Antibody Fv variants against a bacterial Rieske domain-containing protein

The target was a bacterial Rieske domain-containing protein: MDDGFVRIASLAEVPDGEMRAYDLVAGRVALAHVENEMFAFSDECTHEGCSLAEGVLGEQEETVVCPCHGSEFDLRSGEPVEGPAEDPVPVFAVRVTDGWIEVRPATEA

The starting Fv, numbered sequentially along each chain (H: heavy, L: light, target residues unprefixed), was: VH: QVQLVQSGAEVKKPGASVKVSCKAFGYTFSIVKIHWVRQAPGQGLEWVGWIFTGNGTTNYAQKFQGRVTMTRDTSISTAYMELSRLRSDDTAVYYCARREQGARGLAIWGQGTMVTVSS VL: DIQMTQSPSSVSASVGDRVTIACRASESISNLLNWYQQRPGKAPQLLIYAASKLQSGVPSRFSGSGSGTDFTLTINSLQPEDFATYYCQQSRRFPLTFGGGTKLEIK

Co-folded model of the target and the binder:
């Protein structure tokens, strides 16, 4: 049973309201835990490559704010909501199974 | 409630400088961009620039590059805009504004600071 | 820089009328367009963001539409408090730029 999901962390590692970054073969992935939902996206800000997981969640918890220049991205779509970044960050499928966070990297063709 | 409160009106002579303050209440100051927008009497809105309060990084409209300096003091949740070498066409109301994080427009505005430049 | 062209520059209308204001960008801005209302002597207030989403507390008689370069603000059943100046503003990239404004006056 290989649906392309990779186990990357236990749910306990990413408390509600927090973010963590994990190094995968396909790249560095950020996880954001918001209430009962987990979001997975590229940790690399599209402006200058700063770690998004080192930033903060926006006040409405619908976005992530890059720590370097304050670029802000929508957690669901990866689209920039405010610059200086102009390109979206890649977002990934994510699920929680038996207390584990699994992510499907977008490198499969 | 998130609120931005600005310093009072200023009257200046040409060639002087002005420094306007914008104090934030009701939320974390260290994770936002504070935008500055001005409006000359009877005219429209003009973006001056922003400061990212997280690290003090700034972005200025080209028209103001070299004359504007934006700073912040996170210990008192206050942003500042200083405009130098003032001339009569700098007469305007200067607003600070920010987004609600998660929203896409400037939802929170200060009350404005009138700066009058006259000889 | 992205230039925003707003029309008309003024509108004269009566309470209960439907008013439409247009805004055009010099290049595509996707849906990254905001609308503001400014009453005399007051700071601008956000009405609509992302072209069509109502800001919290804004009456449903306000609506926005469009994407790309052409956008419209519509006010249905005009009320006395709606007489103000309206600005569009793009947030696709810096510098942020505003339309020239539309002054809505009572007839």
């Amino acid at each position: 049973m290989d649906d392309g999901f990779v186990r990357i962390a236990s749910l306990a590692e990413v408390p509600d309201g927090e973010m963590r970054a994990y190094d995968l073969v396909a790249g560095r992935v950020a996880l954001a835990h918001v209430e009962n939902e987990m979001f997975a996206f590229s940790d690399e800000c599209t402006h200058e490559g700063c770690s998004l997981a080192e930033g903060v969640l926006g006040e409405q918890e619908e976005t992530v704010v890059c720590p370097c220049h304050g670029s802000e991205f929508d957690l669901r779509s990866g689209e920039p909501v405010e610059g200086p970044a102009e390109d979206p960050v890649p977002v990934f499928a994510v699920r929680v199974t038996d207390g584990w966070i699994e992510v499907r990297p977008a490198t499969e063709a | 409630q998130v609120q931005l409160v600005q310093s009072g009106a200023e009257v200046k002579k040409p060639g002087a400088s002005v420094k306007v303050s914008c104090k934030a209440f009701g939320y974390t100051f260290s994770i936002v961009k504070i935008h500055w927008v001005r409006q000359a009497p009877g005219q429209g809105l003009e973006w001056v620039g922003w400061i990212f309060t997280g690290n003090g990084t700034t972005n200025y409209a080209q028209k103001f590059q070299g004359r504007v300096t934006m700073t912040r003091d996170t210990s008192i949740s206050t942003a500042y805009m200083e405009l130098s070498r003032l001339r009569s066409d700098d007469t305007a109301v200067y607003y600070c504004a920010r987004r609600e994080q998660g929203a896409r427009g400037l939802a929170i505005w200060g009350q404005g600071t009138m700066v009058t430049v006259s000889s | 820089d992205i230039q925003m062209t707003q029309s008309p520059s003024s509108v004269s209308a009566s309470v209960g009328d439907r008013v439409t204001i247009a805004c055009r960008a010099s290049e595509s801005i996707s849906n990254l367009l905001n609308w503001y209302q400014q009453r005399p002597g007051k700071a601008p207030q956000l009405l609509i963001y992302a072209a069509s989403k109502l800001q919290s507390g804004v009456p449903s008689r306000f609506s926005g539409s469009g994407s790309g370069t052409d956008f419209t603000l519509t006010i249905n059943s005009l009320q006395p408090e709606d007489f103000a100046t309206y600005y569009c503003q793009q947030s696709r990239r810096f510098p942020l730029t505003f339309g020239g404004g539309t002054k809505l006056e009572i007839k």

All structures here were predicted, and every binding outcome was inferred from them rather than measured.

Round 1 tried H:N55D in CDR-H2, where the asparagine hydrogen-bonded to the backbone of C68. The edit was best thought of as a predicted downgrade to binding, and the starting Fv remained the working design. The variant could not be placed reliably on the target. Aspartate lacks the amide's hydrogen-bond donor, and its charge probably suited this acidic target poorly.

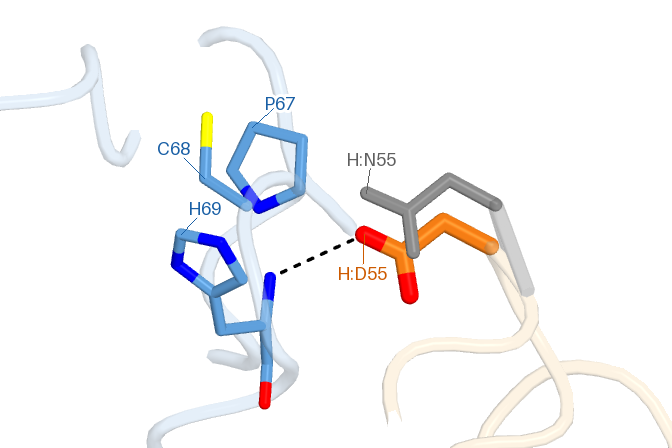
H:N55D beside P67, C68 and H69, with the old side chain gray, the new one orange and target residues blue. Dashes in these pictures mark polar contacts in a single prediction; the text counts only contacts that most of the models share.

Round 2 combined H:Y27G/H:T57E. The CDR-H1 tyrosine had rested against E59, and the CDR-H2 threonine against H69. With these edits, the complex was predicted to form less readily, and they were dropped. No dependable binding geometry emerged. Removing the ring or adding negative charge could each have been responsible.

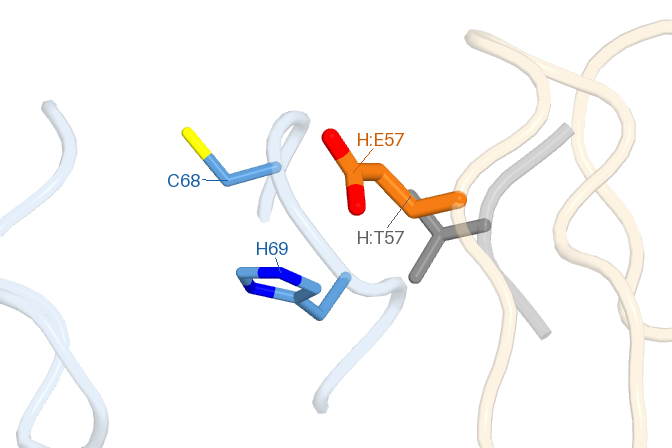
H:T57E beside C68 and H69.

Round 3 tested H:K33P/H:R104F. The CDR-H1 lysine had formed a salt bridge with E82 and hydrogen bonds to the backbones of G70 and G83, while the CDR-H3 arginine touched V81. In this variant, predicted binding was far weaker than in the working design, which was retained. Its placement was uncertain. Both edits removed positive charge, and proline could replace none of the lysine's polar bonds and may also have distorted the backbone.

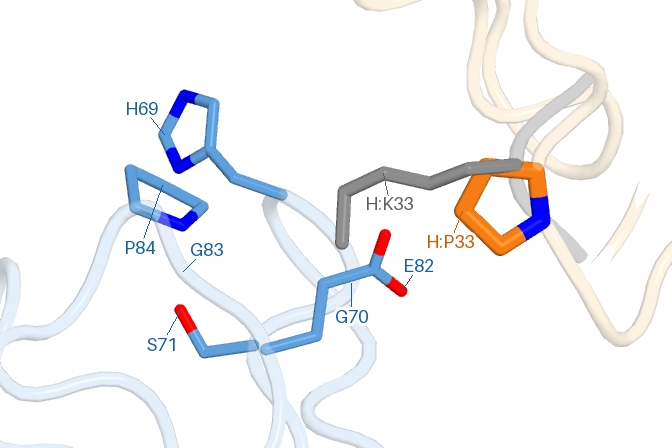
H:K33P overlaid on the earlier pose, near G70, E82 and G83.

Round 4 made L:L32Y in CDR-L1, where leucine had no consistent contact with the target. This amounted to a large upgrade in predicted binding and entered the working design. The tyrosine hydrogen-bonded to the backbone of P80. Its rigid ring probably held the hydroxyl at a distance that the shorter, nonpolar leucine could not bridge.

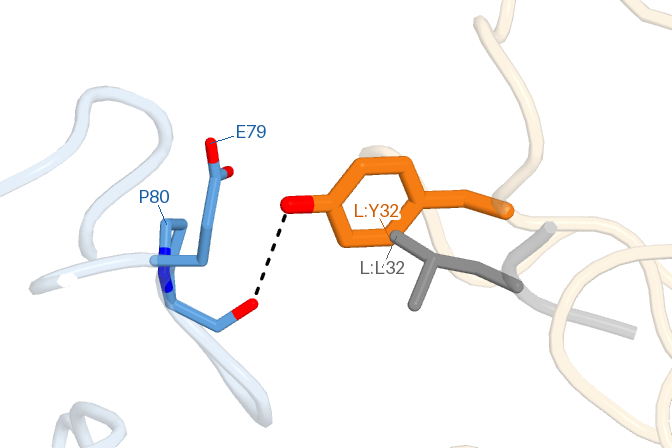
L:L32Y beside E79 and P80.

Round 5 paired H:R98S/L:R92L. H:R98 in CDR-H3 had formed a salt bridge with E59, and L:R92 in CDR-L3 had lain against E86 and hydrogen-bonded to its backbone. With both replaced, the complex was expected to form far less readily, and neither edit was kept. The model gave no trustworthy pose. Losing two arginines that faced glutamates was the likely cause, though their shares could not be separated.

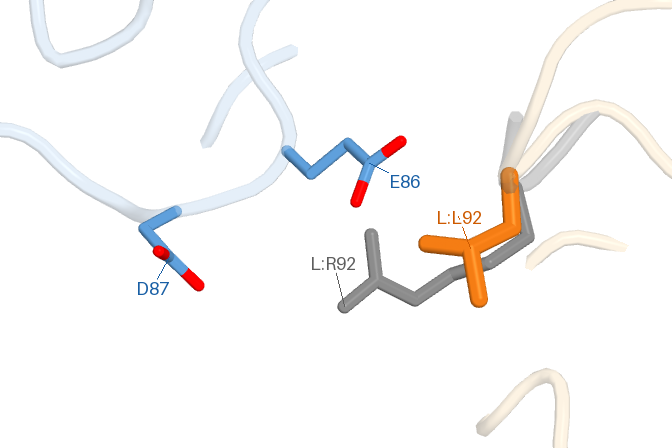
L:R92L overlaid on the earlier pose, near E86 and D87.

Round 6 tried H:I31L/L:Y32W. The CDR-H1 isoleucine had touched V56 and G58, and the tyrosine had bonded to the P80 backbone. The variant's modelled hold on the target was far weaker than the working design's, and it was set aside. Its contacts could not be read reliably. Tryptophan is bulkier and lacks the hydroxyl, which plausibly cost the P80 bond, although leucine's different branching may have contributed.

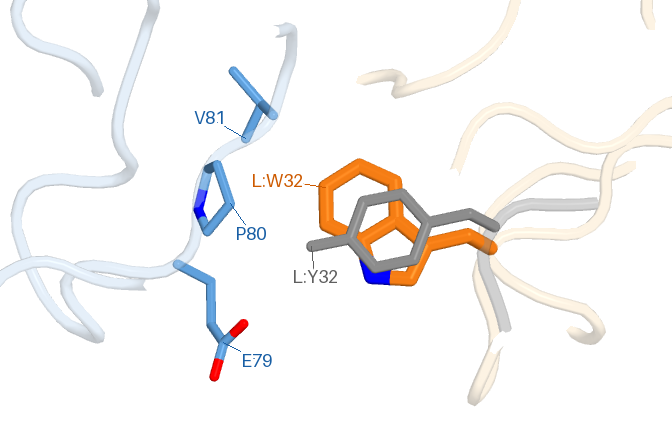
L:Y32W beside E79, P80 and V81.

Round 7 tested H:F52N/H:Q101N. The CDR-H2 phenylalanine had covered V65, P67, C68, H69 and G70. The CDR-H3 glutamine had run along G58, E59 and Q60, hydrogen-bonding to T63 and the E59 backbone. The pair counted as a large predicted downgrade and was discarded. No clear pose was found. Asparagine was probably too small and polar to replace the ring, and may have been too short to reach the glutamine's partners.

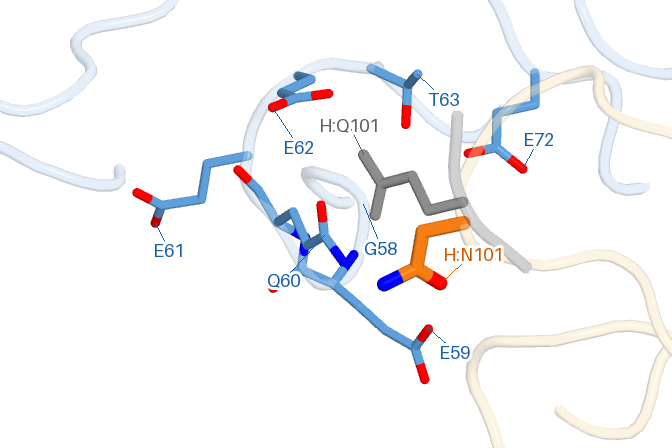
H:Q101N overlaid on the earlier pose, near G58, E59, Q60 and T63.

Round 8 introduced H:I31D/H:A103R. The isoleucine had touched V56 and G58, while the CDR-H3 alanine had no regular partner. With these edits, the complex was predicted to form more readily, and both were carried forward. H:D31 still touched V56, and H:R103 formed a salt bridge with E62. H:Q101 gave up its bond to T63 and met E72, the H:G102 backbone bonded to E72, and L:F94 contacted E82. The new salt bridge seemed the likeliest source of the gain, but neither edit was tested alone.

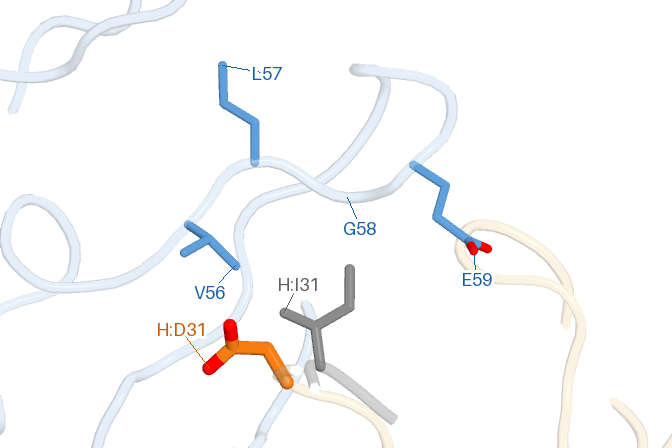
H:I31D beside V56, L57, G58 and E59.

Round 9 made H:K33M/H:T57D. The lysine had paired with E82 and bonded to the backbones of H69, G70 and G83, and the threonine had touched H69. In this variant, computed binding was far weaker than in the working design, so it was abandoned. The binding geometry was unresolved. Methionine has roughly lysine's length but neither its charge nor its donors, and the aspartate may have added repulsion from the acidic target.

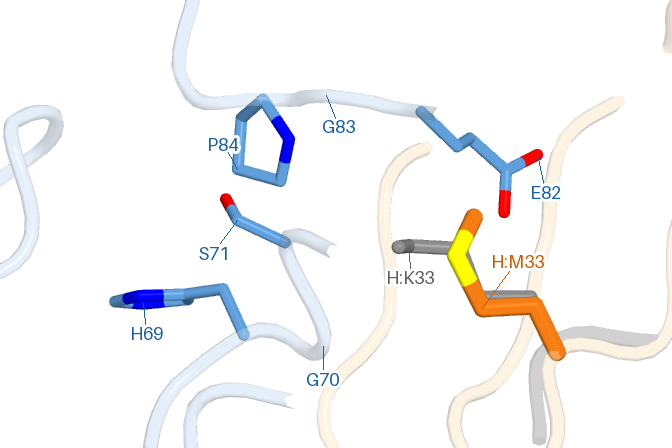
H:K33M overlaid on the earlier pose, near H69, G70, E82 and G83.

Round 10 tried H:R98H/H:G102L in CDR-H3. The arginine had paired with E59, and the glycine's backbone had bonded to E72. The edits read as a large downgrade to predicted binding and were not kept. The variant found no convincing position on the target. Histidine, shorter and mostly neutral, probably could not sustain the salt bridge, and leucine may have crowded or reshaped the loop.

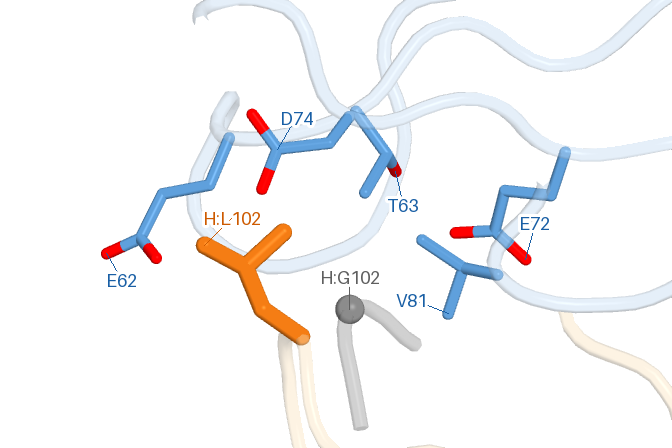
H:G102L near E62, T63, E72, D74 and V81.

Round 11 combined H:D31Y/H:E100I. The aspartate had touched V56, and the CDR-H3 glutamate had made no lasting contact. After these edits, the complex was expected to form more readily, and the variant became the working design. H:Y31 spanned V56 and P67, and H:I100 lay against Q60. H:F52 also picked up P67, and the H:Q101 backbone bonded to E59. Broader packing and the removal of two negative charges were both plausible reasons.

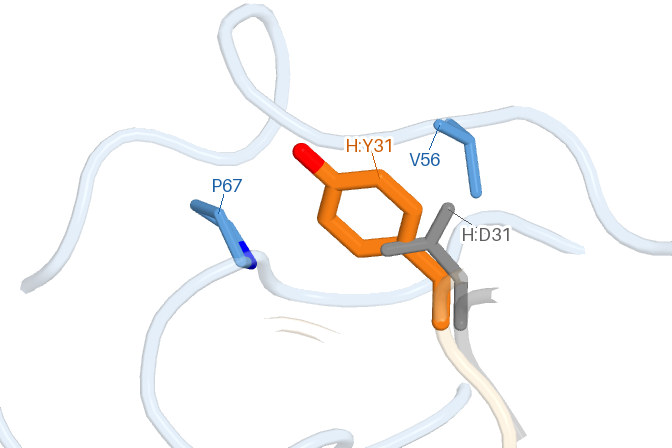
H:D31Y beside V56 and P67.

Round 12 tested H:R99V in CDR-H3, where arginine had formed salt bridges with E72 and E82 and leaned on the latter. In this variant, the predicted association was weaker than in the working design, and arginine stayed. Valine still touched E82, but both bridges were gone. H:W50 gained contact with P84, while H:K33, H:I100 and L:F94 lost packing against G70, Q60 and E82, respectively. The position appeared to need charge as well as contact.

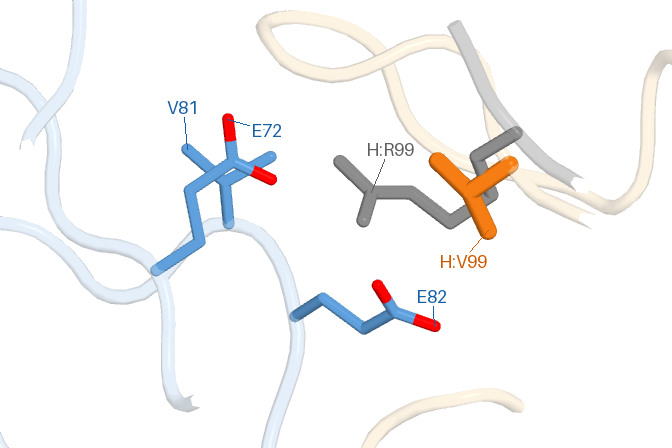
H:R99V beside E72, V81 and E82.

Round 13 made H:F52K/H:I100K. The phenylalanine had covered V65 and P67 through G70, and the isoleucine had touched Q60. This was a large downgrade in modelled binding and was rejected. No reliable complex was obtained. Flexible lysines probably replaced the nonpolar packing poorly, suggesting that positive charge did not help everywhere, even against an acidic target.

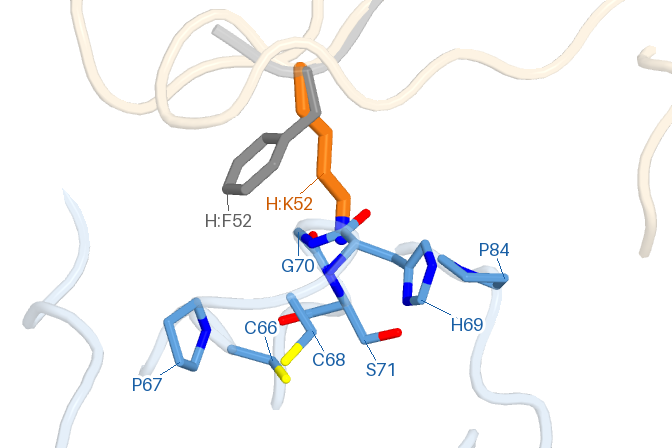
H:F52K overlaid on the earlier pose, near P67, C68, H69 and G70.

Round 14 tried H:Q101I. The glutamine had lain against G58, E59 and E72, with backbone-mediated hydrogen bonds to E59. With isoleucine there, the complex was predicted to form less readily, and the edit was dropped. The new residue only grazed G58, E59, E61, T63 and E72. The H:R98 and H:R103 salt bridges and the H:I100 contact disappeared, although H:R104 met V81 and L:R92 packed against E86. Glutamine's polar, unbranched reach probably helped seat much of CDR-H3.

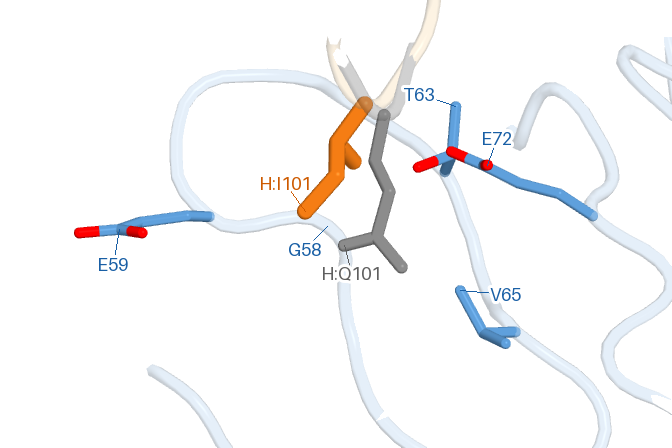
H:Q101I near G58, E59, T63, V65 and E72.

Round 15 tested H:F52L, replacing the ring that lay across V65 and P67 through G70. In this variant, binding was computed to be weaker than in the working design, and phenylalanine was retained. Leucine reached only H69 and G70. Hydrophobicity alone seemed insufficient, with the broad ring needed to cover the whole patch.

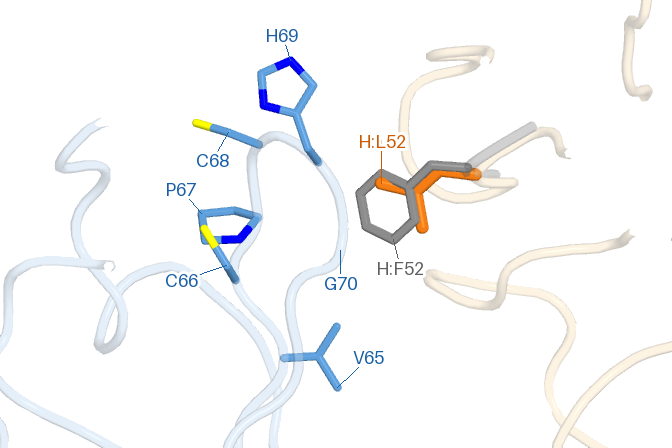
H:F52L beside the target stretch from V65 to G70.

Round 16 paired H:I100N/L:Y32K. The isoleucine had touched Q60, and the tyrosine had bonded to the P80 backbone. The pair was best seen as a large predicted downgrade and was left out. Neither new residue engaged the target consistently. H:R104 took up a bond to P80, L:R92 replaced L:R93 in the E86 salt bridge, and H:W50 met H69, while H:Q101 lost G58 and L:F94 lost E82. These shifts apparently did not make up for the lost direct contacts.

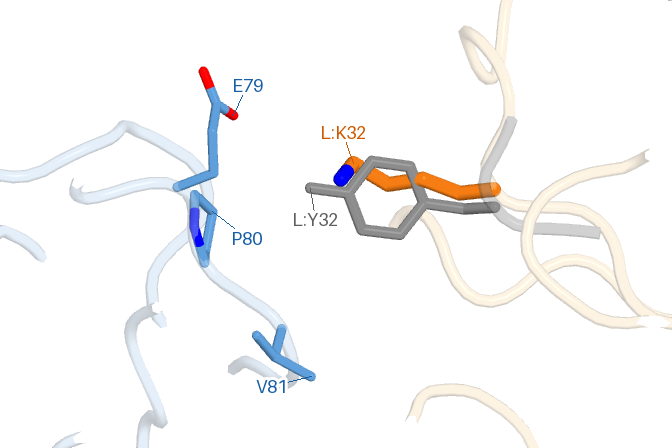
L:Y32K beside E79, P80 and V81.

Round 17 made H:Y31L/L:Y32A. The heavy-chain tyrosine had covered V56 and P67, and the light-chain one had bonded to P80. With both edits, the complex was expected to form less readily, and the working design stood. H:L31 touched G55, V56 and P67, whereas L:A32 had no stable partner. H:R104 bonded to the P80 and V81 backbones, and H:R103 traded its E62 bridge for a hydrogen bond to Q60. H:H35 lost its hydrogen bond to E82, and H:F52 lost V65. Since leucine preserved the local packing, L:Y32A was the likelier cause, though it was not isolated.

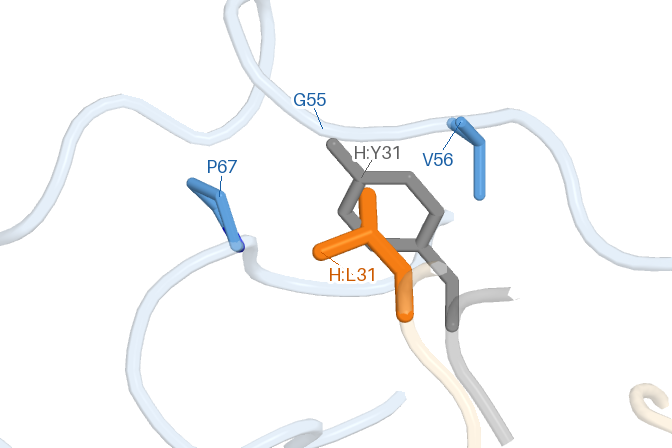
H:Y31L beside G55, V56 and P67.

The best design overall came from round 11 and carried H:I31Y/H:E100I/H:A103R/L:L32Y relative to the start. It had a confidently modelled interface and was predicted to bind far better than the starting Fv. Its sequence was: VH: QVQLVQSGAEVKKPGASVKVSCKAFGYTFSYVKIHWVRQAPGQGLEWVGWIFTGNGTTNYAQKFQGRVTMTRDTSISTAYMELSRLRSDDTAVYYCARRIQGRRGLAIWGQGTMVTVSS VL: DIQMTQSPSSVSASVGDRVTIACRASESISNYLNWYQQRPGKAPQLLIYAASKLQSGVPSRFSGSGSGTDFTLTINSLQPEDFATYYCQQSRRFPLTFGGGTKLEIK

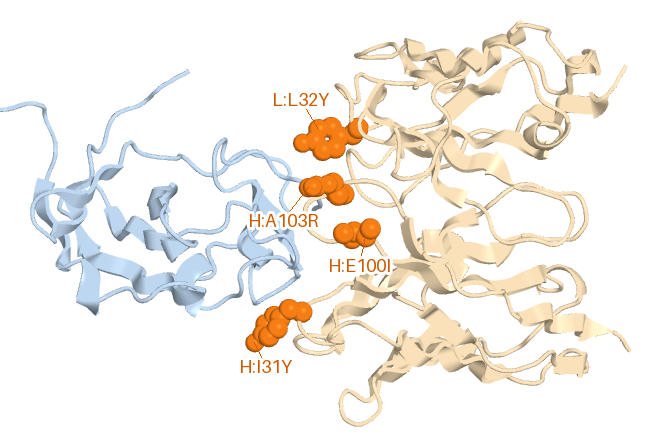
The whole final complex, with the target pale blue, the binder pale orange and side chains that differ from the start shown as orange spheres.

The predictions favored long, positively charged side chains aimed at particular glutamates: H:K33 at E82, H:R98 at E59, H:R99 at E72 and E82, H:R103 at E62, and L:R92 and L:R93 around E86. Of these, only H:R99 was tested alone. Single edits also supported an aromatic ring at H:52 over V65 and P67 through G70, glutamine at H:101 along G58 and E59, and tyrosine at L:32 reaching the P80 backbone.

Paired edits pointed, less directly, to tyrosine at H:31 over V56 and P67, isoleucine at H:100 against Q60, and glycine at H:102 beside E72. H:H35 and L:F94 contacted E82 in the final model but were never varied. The predictions argued against acidic residues at H:55 and probably H:57, against neutralizing the salt-bridging residues, and against trading the packing side chains at H:52 and H:100 for asparagine or lysine.